The target is RelE, the toxin of a bacterial toxin-antitoxin (addiction) module.

Target sequence: MYELRYSNQFKRQYKKLRCSGRKRIVNELSAVVSLLAKGAVLPDKYHNHKLTGDLKNCWECHIAPDWLLFYKIYGDIVVLELVAMGSHGNLFK

The binder is a nanobody (VHH) of 115 residues, with this starting sequence: EVQLVESGGGLVQTGDSLRLSCAASGSVTDIDEMAWFRQAPGKQRELVARVDFRGRTEYADFAKVRFTISRDTAKQTVYLQMSSLRPEDTAVYYCAVVYYAANYWGQGTQVTVSS

Predicted starting complex, target first:
């Protein structure tokens, strides 16, 4: 079992998500967070993978096409960060 | 850390009313959802009612007429008013909250309805 901690960005993005009316995505996030708290293996549909480089113990998984969950493991603590992908069709590049 | 404390359970007779309450401690704010579940001996835990951060409610079919969920956002407390209790309502009643996508559970309070 892990203790969960939420970054300030996680809290801000989560409030946007829950106010968006996208209940299915909120439910997927809850399922993933519950599994992480138990130390369980995530189902393949979340595309969970460890980040490379100097980001040891940092993981990324896909809650939805436009929502990513990042987490870091520190002993028995998991720190969560949630990222919304940018607006679709942005041509700024 | 969210900690939940239930109260209000007990032994009552068929037709009686009970009010359960559950307080969330730990100086938490922004609780997304508060709910009541129950588990009778030999049965699976089942939803009784839930209320979200906007005050929207959802009830199980068996609860729609006889039970009322409410929350006090200032106290971070959820209530379950149970009326016209029947022996089949006998169960351990659990408080549950959703806080930033994580689920937290109380230890439960026993409700026993005698014939």
């Amino acid at each position: 079992m892990y203790e969960l901690r939420y970054s300030n960005q996680f809290k801000r993005q989560y409030k946007k998500l829950r106010c968006s009316g996208r209940k299915r995505i909120v439910n997927e996030l809850s399922a993933v967070v519950s599994l992480l708290a138990k130390g369980a293996v995530l189902p393949d549909k979340y595309h969970n993978h460890k980040l490379t480089g100097d980001l040891k113990n940092c993981w990324e998984c896909h809650i939805a096409p436009d929502w990513l969950l990042f987490y870091k493991i520190y002993g028995d603590i998991v720190v969560l960060e949630l990222v919304a992908m940018g607006s679709h069709g942005n041509l700024f590049k | 850390e969210v900690q939940l404390v239930e109260s209000g359970g007990g032994l009552v007779q068929t037709g009686d009313s009970l009010r359960l309450s559950c307080a969330a401690s730990g100086s938490v704010t922004d609780i997304d959802e508060m709910a009541w579940f129950r588990q009778a001996p030999g049965k699976q835990r089942e939803l009784v009612a839930r209320v979200d951060f906007r005050g929207r409610t959802e009830y199980a079919d068996f609860a729609k007429v006889r039970f009322t969920i409410s929350r006090d956002t200032a106290k971070q407390t959820v209530y379950l008013q149970m009326s016209s209790l029947r022996p089949e309502d006998t169960a351990v009643y659990y408080c549950a909250v959703v806080y930033y996508a994580a689920n937290y559970w109380g230890q439960g309070t026993q409700v026993t309805v005698s014939s």

The site on RelE combines helix residues, including Phe10, Lys11, Tyr14, Lys15, Arg18, Cys19, Leu29, Ser30 and Val33, with strand residues such as Leu4 and Tyr6. Numbering runs sequentially along each chain and follows no antibody scheme. Nothing here is measured: all structures and binding effects are computed predictions.

Each trial mutates the incumbent, the best binder so far, beginning with the starting design.

## Trial 1: F53L

Binder Phe53, in CDR2, rests against target Arg18 and Cys19. Should F53L go into the affinity-maturation round?

Result: No; it is predicted to undermine binding. The variant has no reliable modelled pose, so its contacts are unknown. Leucine remains hydrophobic but lacks the flat ring that may suit the arginine.

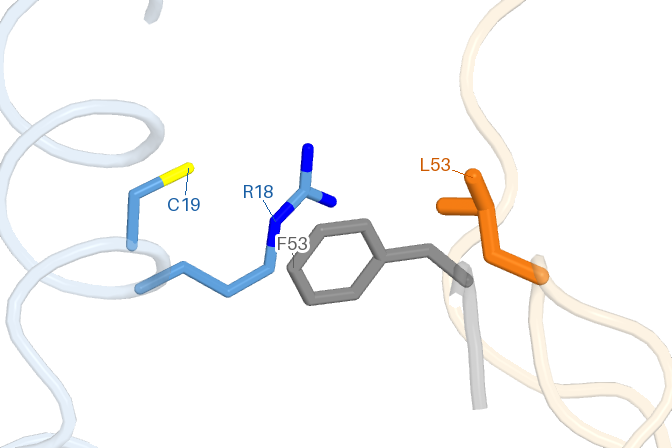
F53L beside target Arg18 and Cys19, with the old side chain in gray, the new one in orange and target residues in blue. In every panel, a dashed line is a polar contact in that particular model; the description keeps to bonds found in a majority of the models.

## Trial 2: Y100R

Binder Tyr100, in CDR3, lies against target Tyr6, Phe10, Lys11, Tyr14 and Lys15. What is the expected binding outcome of Y100R relative to the incumbent?

Result: Likely impaired, and severely. No dependable pose emerges. A positive charge is probably unwelcome on a largely hydrophobic patch bordered by lysines.

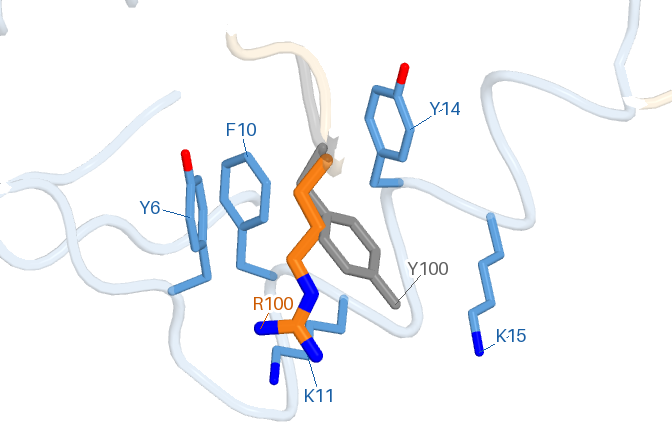
Y100R laid onto the earlier design's pose, with target Tyr6, Phe10, Lys11, Tyr14 and Lys15.

## Trial 3: D32I and V98Q

Binder Asp32, in CDR1, sits against target Tyr14 and Arg18, with a hydrogen bond to the first and a salt bridge to the second. Binder Val98, in CDR3, only grazes that tyrosine. Which direction does binding move with D32I and V98Q together?

Result: Downward, by prediction. The variant cannot be placed with confidence. Isoleucine can make neither of the aspartate's polar bonds, a plausible cause, although this trial cannot separate the two mutations.

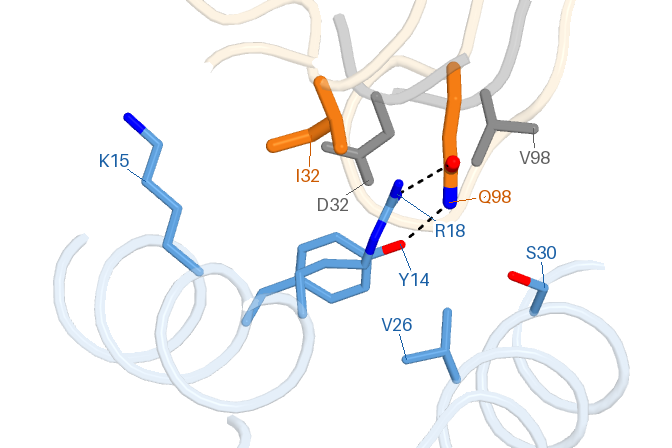
D32I and V98Q with target Tyr14, Lys15, Arg18, Val26 and Ser30.

## Trial 4: F53N

A small polar amide replaces binder Phe53, the CDR2 ring that meets target Arg18 and Cys19. How does F53N rate as a modification to binding?

Result: Harmful, the prediction suggests. The pose is uncertain. Since both leucine and asparagine fall short, the ring itself may be what matters.

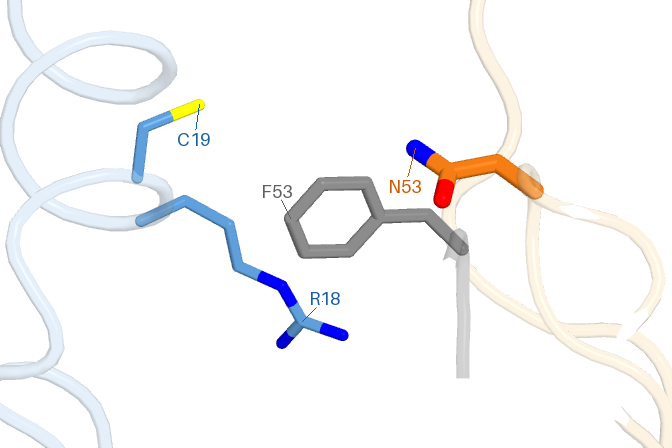
F53N with target Arg18 and Cys19.

## Trial 5: Y99P

Binder Tyr99, in CDR3, makes only light contact with target Tyr6. Is the Y99P variant predicted to strengthen or weaken binding?

Result: Predicted to weaken it greatly. No trustworthy pose is found, and so slight a contact hardly explains the loss. Proline restricts the backbone and removes its amide hydrogen, so it may distort CDR3.

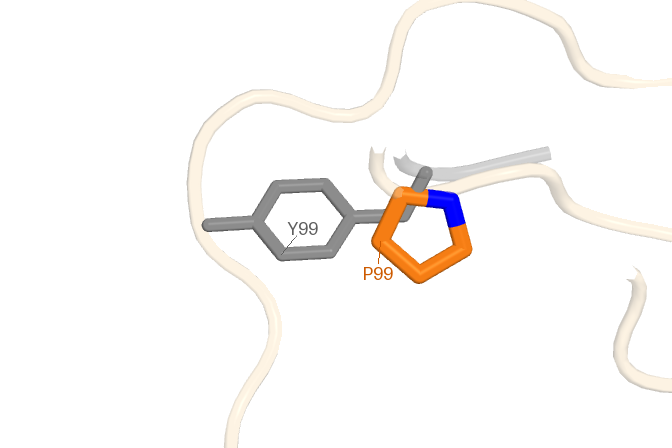
Y99P, with no target residue close enough to be drawn.

## Trial 6: A102W

Binder Ala102, in CDR3, just reaches target Leu4, Tyr6 and Val33. Should A102W go into the affinity-maturation round?

Result: No; it is expected to undermine binding badly. The variant has no convincing placement. These target residues offer a hydrophobic surface, but tryptophan's rigid double ring is probably too large for the space.

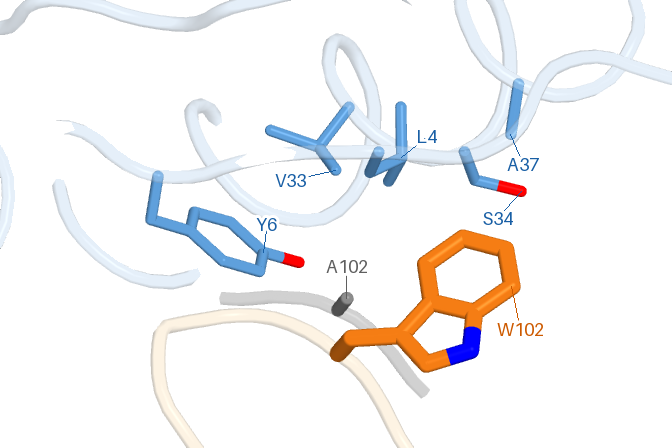
A102W with target Leu4, Tyr6, Val33, Ser34 and Ala37.

## Trial 7: V98I

Binder Val98, in CDR3, brushes target Tyr14. What is the expected binding outcome of V98I relative to the incumbent?

Result: Likely comparable, so the incumbent stays. Binder Ile98 touches the tyrosine just as lightly, and its extra carbon appears to add nothing useful.

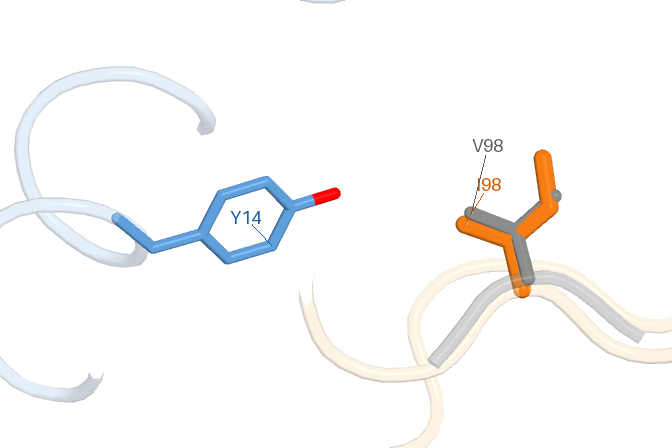
V98I with target Tyr14.

## Trial 8: D32M

Binder Asp32, which hydrogen-bonds to target Tyr14 and pairs with target Arg18, now changes on its own. Which direction does binding move with D32M?

Result: Steeply downward, by prediction. No reliable pose remains. Uncharged methionine cannot form the salt bridge and is a poor hydrogen-bond partner, which suggests that the carboxylate anchors this part of CDR1.

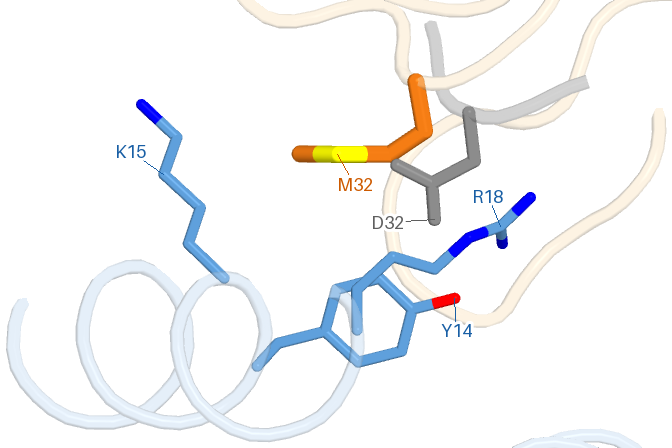
D32M with target Tyr14, Lys15 and Arg18.

## Trial 9: R54F

Binder Arg54, in CDR2, has a marginal contact with target Cys19. How does R54F rate as a modification to binding?

Result: Very harmful, according to the prediction. The variant's position on the target is unresolved, and the old contact does not explain so large an effect.

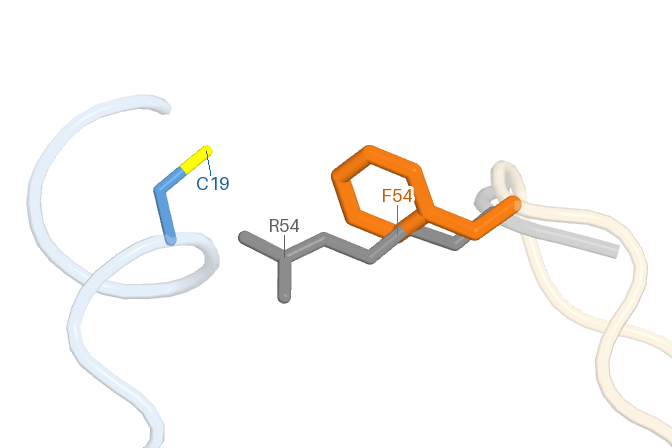
R54F laid onto the earlier design's pose, with target Cys19.

## Trial 10: Y100V and A102I

In CDR3, binder Tyr100 spans target Tyr6, Phe10, Lys11, Tyr14 and Lys15, while binder Ala102 skims target Leu4, Tyr6 and Val33. Is the variant with Y100V and A102I predicted to strengthen or weaken binding?

Result: Predicted to strengthen it, and the double mutant becomes the incumbent. The pose shifts. Binder Val100 nestles against target Phe10, Tyr14, Leu29 and Val33, and binder Ile102 against target Leu4 and Val33.

The binder's CDR1 gains contacts too: Ser27 and Asp30 make backbone hydrogen bonds with target Lys11 and Arg18 respectively, and Val28 meets target Tyr6. In exchange, binder Ala101 leaves target Tyr14 and Leu29, and binder Asp32 loses its packing against target Arg18 while keeping the salt bridge. Two branched aliphatic side chains may seat CDR3 better on the hydrophobic patch, but neither mutation can be credited alone.

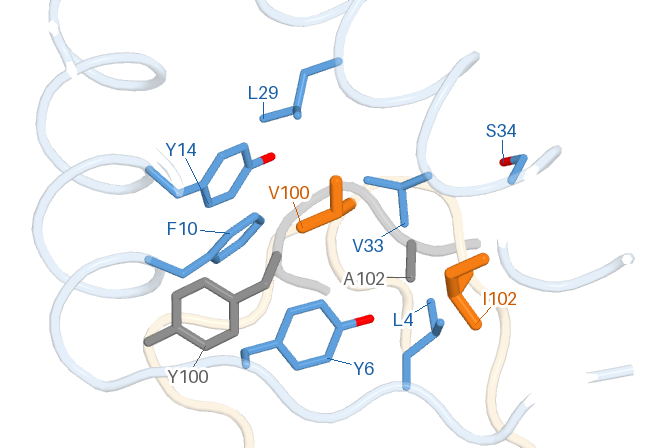
Y100V and A102I with target Leu4, Tyr6, Phe10, Tyr14, Leu29, Val33 and Ser34.

## Trial 11: D32S

In the new incumbent, binder Asp32 still lies against target Tyr14, hydrogen-bonds to it and forms a salt bridge with target Arg18. Should D32S go into the affinity-maturation round?

Result: No; predicted binding falls sharply. Binder Ser32 scarcely reaches the arginine and no longer engages the tyrosine. Nearby, the backbone hydrogen bond to target Lys11 passes from binder Ser27 to Gly26, binder Val28 moves from target Tyr6 to Lys11, and binder Asp30 loses its salt bridge with target Lys15. Polarity alone seems insufficient without aspartate's charge and reach.

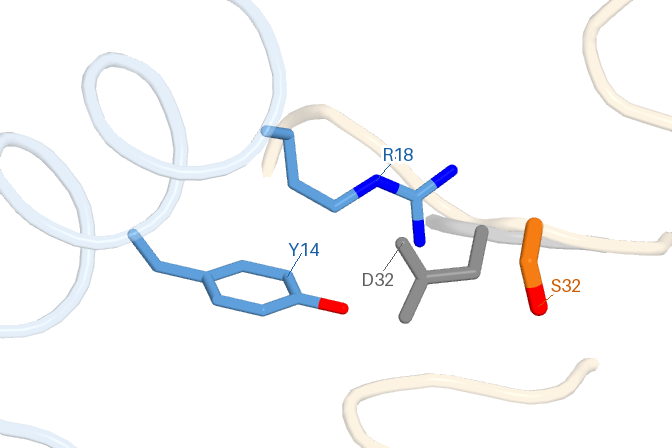
D32S with target Tyr14 and Arg18.

## Trial 12: F53D

Binder Phe53, in CDR2, now leans on target Arg18 alone. What is the expected binding outcome of F53D relative to the incumbent?

Result: Likely impaired. Binder Asp53 does form a salt bridge with target Arg18, but binder Arg54 ends up near the like charge of target Lys23. CDR1 contacts also rearrange as in trial 11, including the lost salt bridge to target Lys15. The new charge pair apparently fails to repay these changes and the missing ring.

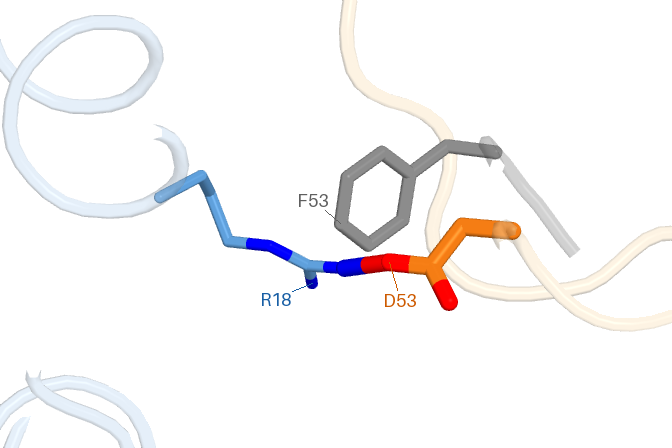
F53D with target Arg18.

## Trial 13: S27T

Binder Ser27, in CDR1, makes a backbone hydrogen bond to target Lys11. Which direction does binding move with S27T?

Result: Nowhere; predicted binding stays flat, and serine is retained. Binder Thr27 makes the same bond, which seems indifferent to the added methyl group.

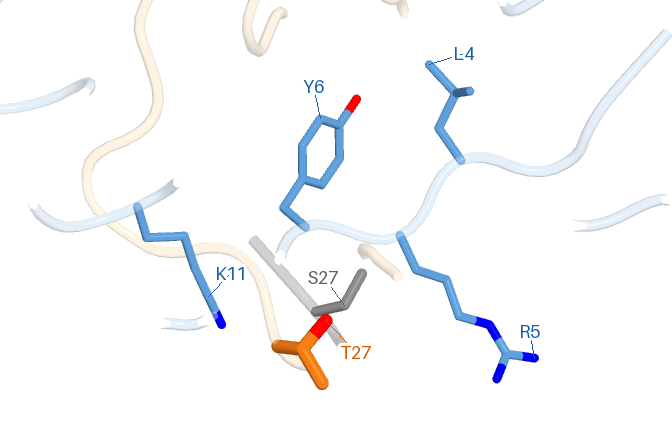
S27T with target Leu4, Arg5, Tyr6 and Lys11.

## Trial 14: F53G

Glycine takes the place of binder Phe53, whose side chain contacts target Arg18. How does F53G rate as a modification to binding?

Result: Expected to be harmful. Binder Gly53 has no lasting contact with the target, and CDR1 contacts rearrange as in trials 11 and 12. With leucine, asparagine, aspartate and glycine all behind phenylalanine, an aromatic face against the arginine is the likeliest preference.

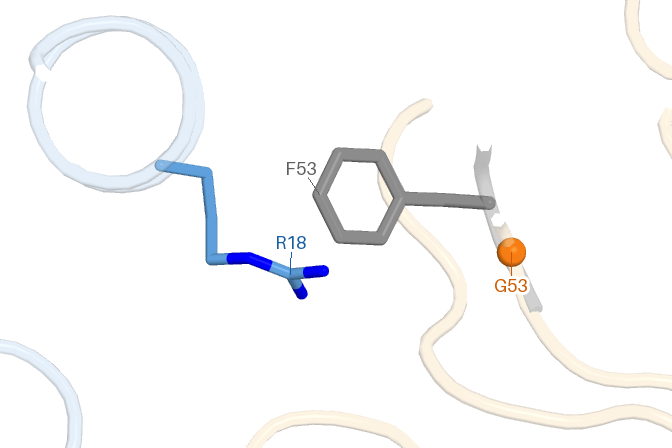
F53G with target Arg18.

## Trial 15: A101G

Binder Ala101, in CDR3, presses against target Ser30. Is the A101G variant predicted to strengthen or weaken binding?

Result: Predicted to strengthen it, so A101G joins Y100V and A102I in the incumbent. Binder Gly101 only grazes target Ser30, and the contacts do not explain the gain. Glycine's small size and backbone freedom might let its two hydrophobic neighbours settle more comfortably.

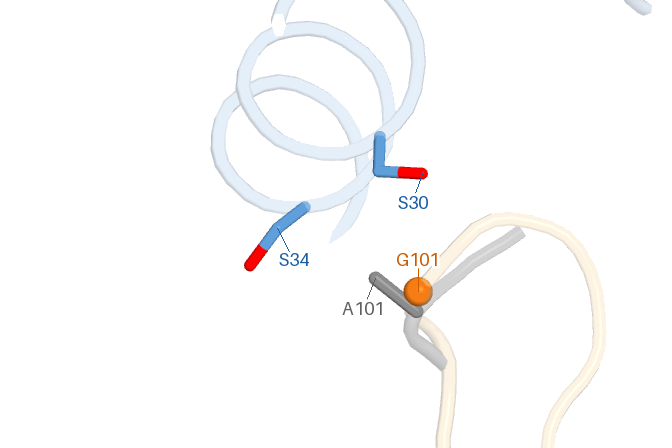
A101G with target Ser30 and Ser34.

## Trial 16: S27A

Binder Ser27, in CDR1, still holds its backbone hydrogen bond to target Lys11. Should S27A go into the affinity-maturation round?

Result: Optional; predicted binding seems unaffected, and the mutation is not carried forward. Binder Ala27 keeps the bond without a hydroxyl, as expected of a main-chain interaction.

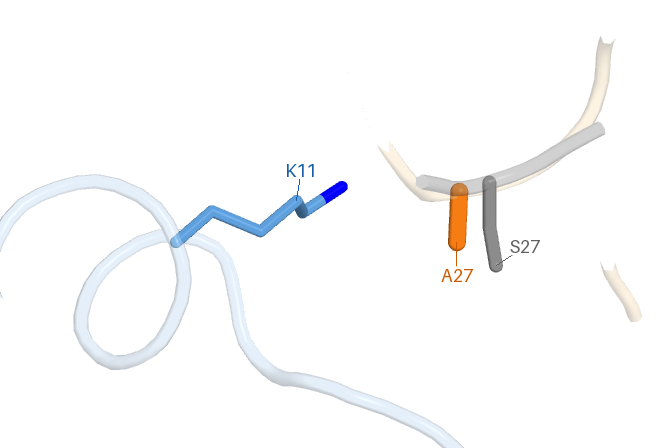
S27A with target Lys11.

## Trial 17: I31F

Binder Ile31, in CDR1, makes glancing contact with target Arg18. What is the expected binding outcome of I31F relative to the incumbent?

Result: Likely improved, and I31F enters the incumbent. Binder Phe31 still only brushes the arginine. Its neighbour Asp30, however, gives up both packing and a salt bridge with target Lys15 and gains a salt bridge with target Arg18. The benefit may be indirect, with the larger ring adjusting how CDR1 presents that aspartate.

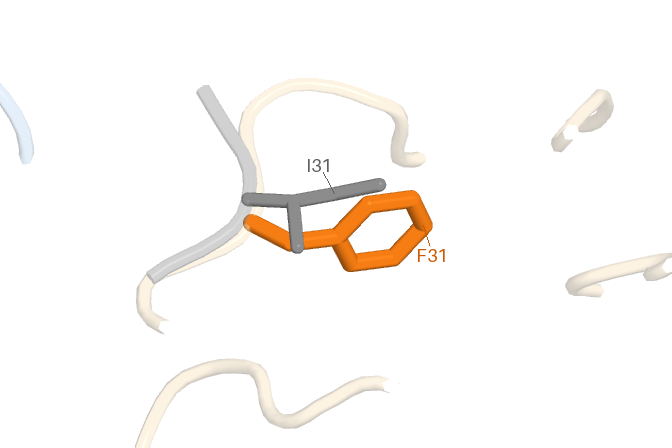
I31F, with no target residue near enough to be drawn.

## Trial 18: R56S

Binder Arg56, in CDR2, has no persistent contact with the target. Which direction does binding move with R56S?

Result: Nowhere; computed binding stays about level, and the incumbent stands. Binder Ser56 does not engage the target either, which probably explains why losing the charge matters so little.

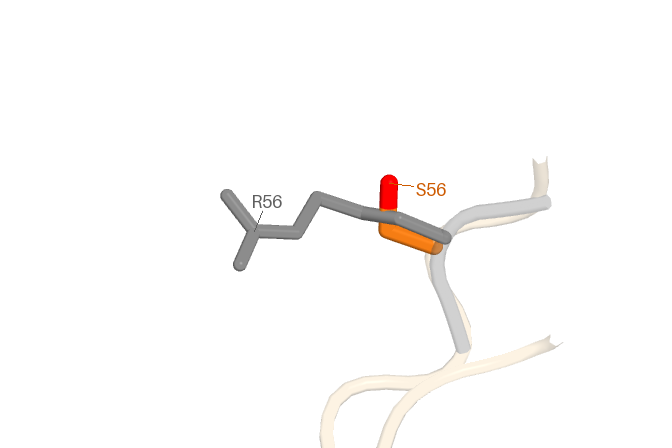
R56S, with no target residue within drawing range.

## The final design

The best design carries I31F, Y100V, A101G and A102I. It is predicted to bind far better than the starting nanobody, and its interface is modelled with confidence.

Final sequence: EVQLVESGGGLVQTGDSLRLSCAASGSVTDFDEMAWFRQAPGKQRELVARVDFRGRTEYADFAKVRFTISRDTAKQTVYLQMSSLRPEDTAVYYCAVVYVGINYWGQGTQVTVSS

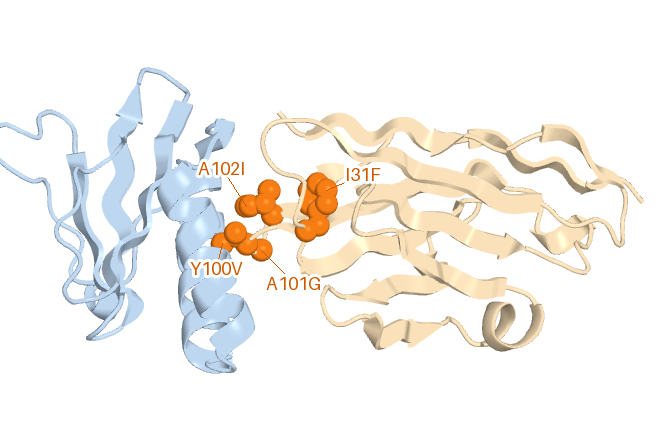
The whole final complex, with the target in pale blue, the binder in pale orange and side chains that differ from the start as orange spheres.

## What RelE wants from a binder

The predictions favor a CDR3 that fits closely over the target's hydrophobic patch. Branched aliphatic residues, tested only as a pair, serve well: binder Val100 covers target Phe10, Tyr14, Leu29 and Val33, and binder Ile102 covers target Leu4, Val33 and Ser34. Glycine is preferred to alanine between them. Binder Tyr99 adds aromatic packing with target Tyr6, Phe10 and Tyr14, while binder Tyr104, never varied, hydrogen-bonds to target Tyr6.

Around target Arg18, the predictions favor acidic residues from CDR1 and a ring from CDR2. Binder Asp30 and Asp32 both form salt bridges with it, Asp32 also hydrogen-bonds to target Tyr14, and binder Phe53 lies against the arginine. Phenylalanine at binder position 31 seems to help indirectly. Binder positions 27, 56 and 98 tolerate the single mutations tried there, without gain.

The predictions argue against replacing binder Asp32 or Phe53, even when the replacement at 53 offers a new salt bridge. They also strongly disfavor a binder with phenylalanine at 54, proline at 99, arginine at 100 or tryptophan at 102.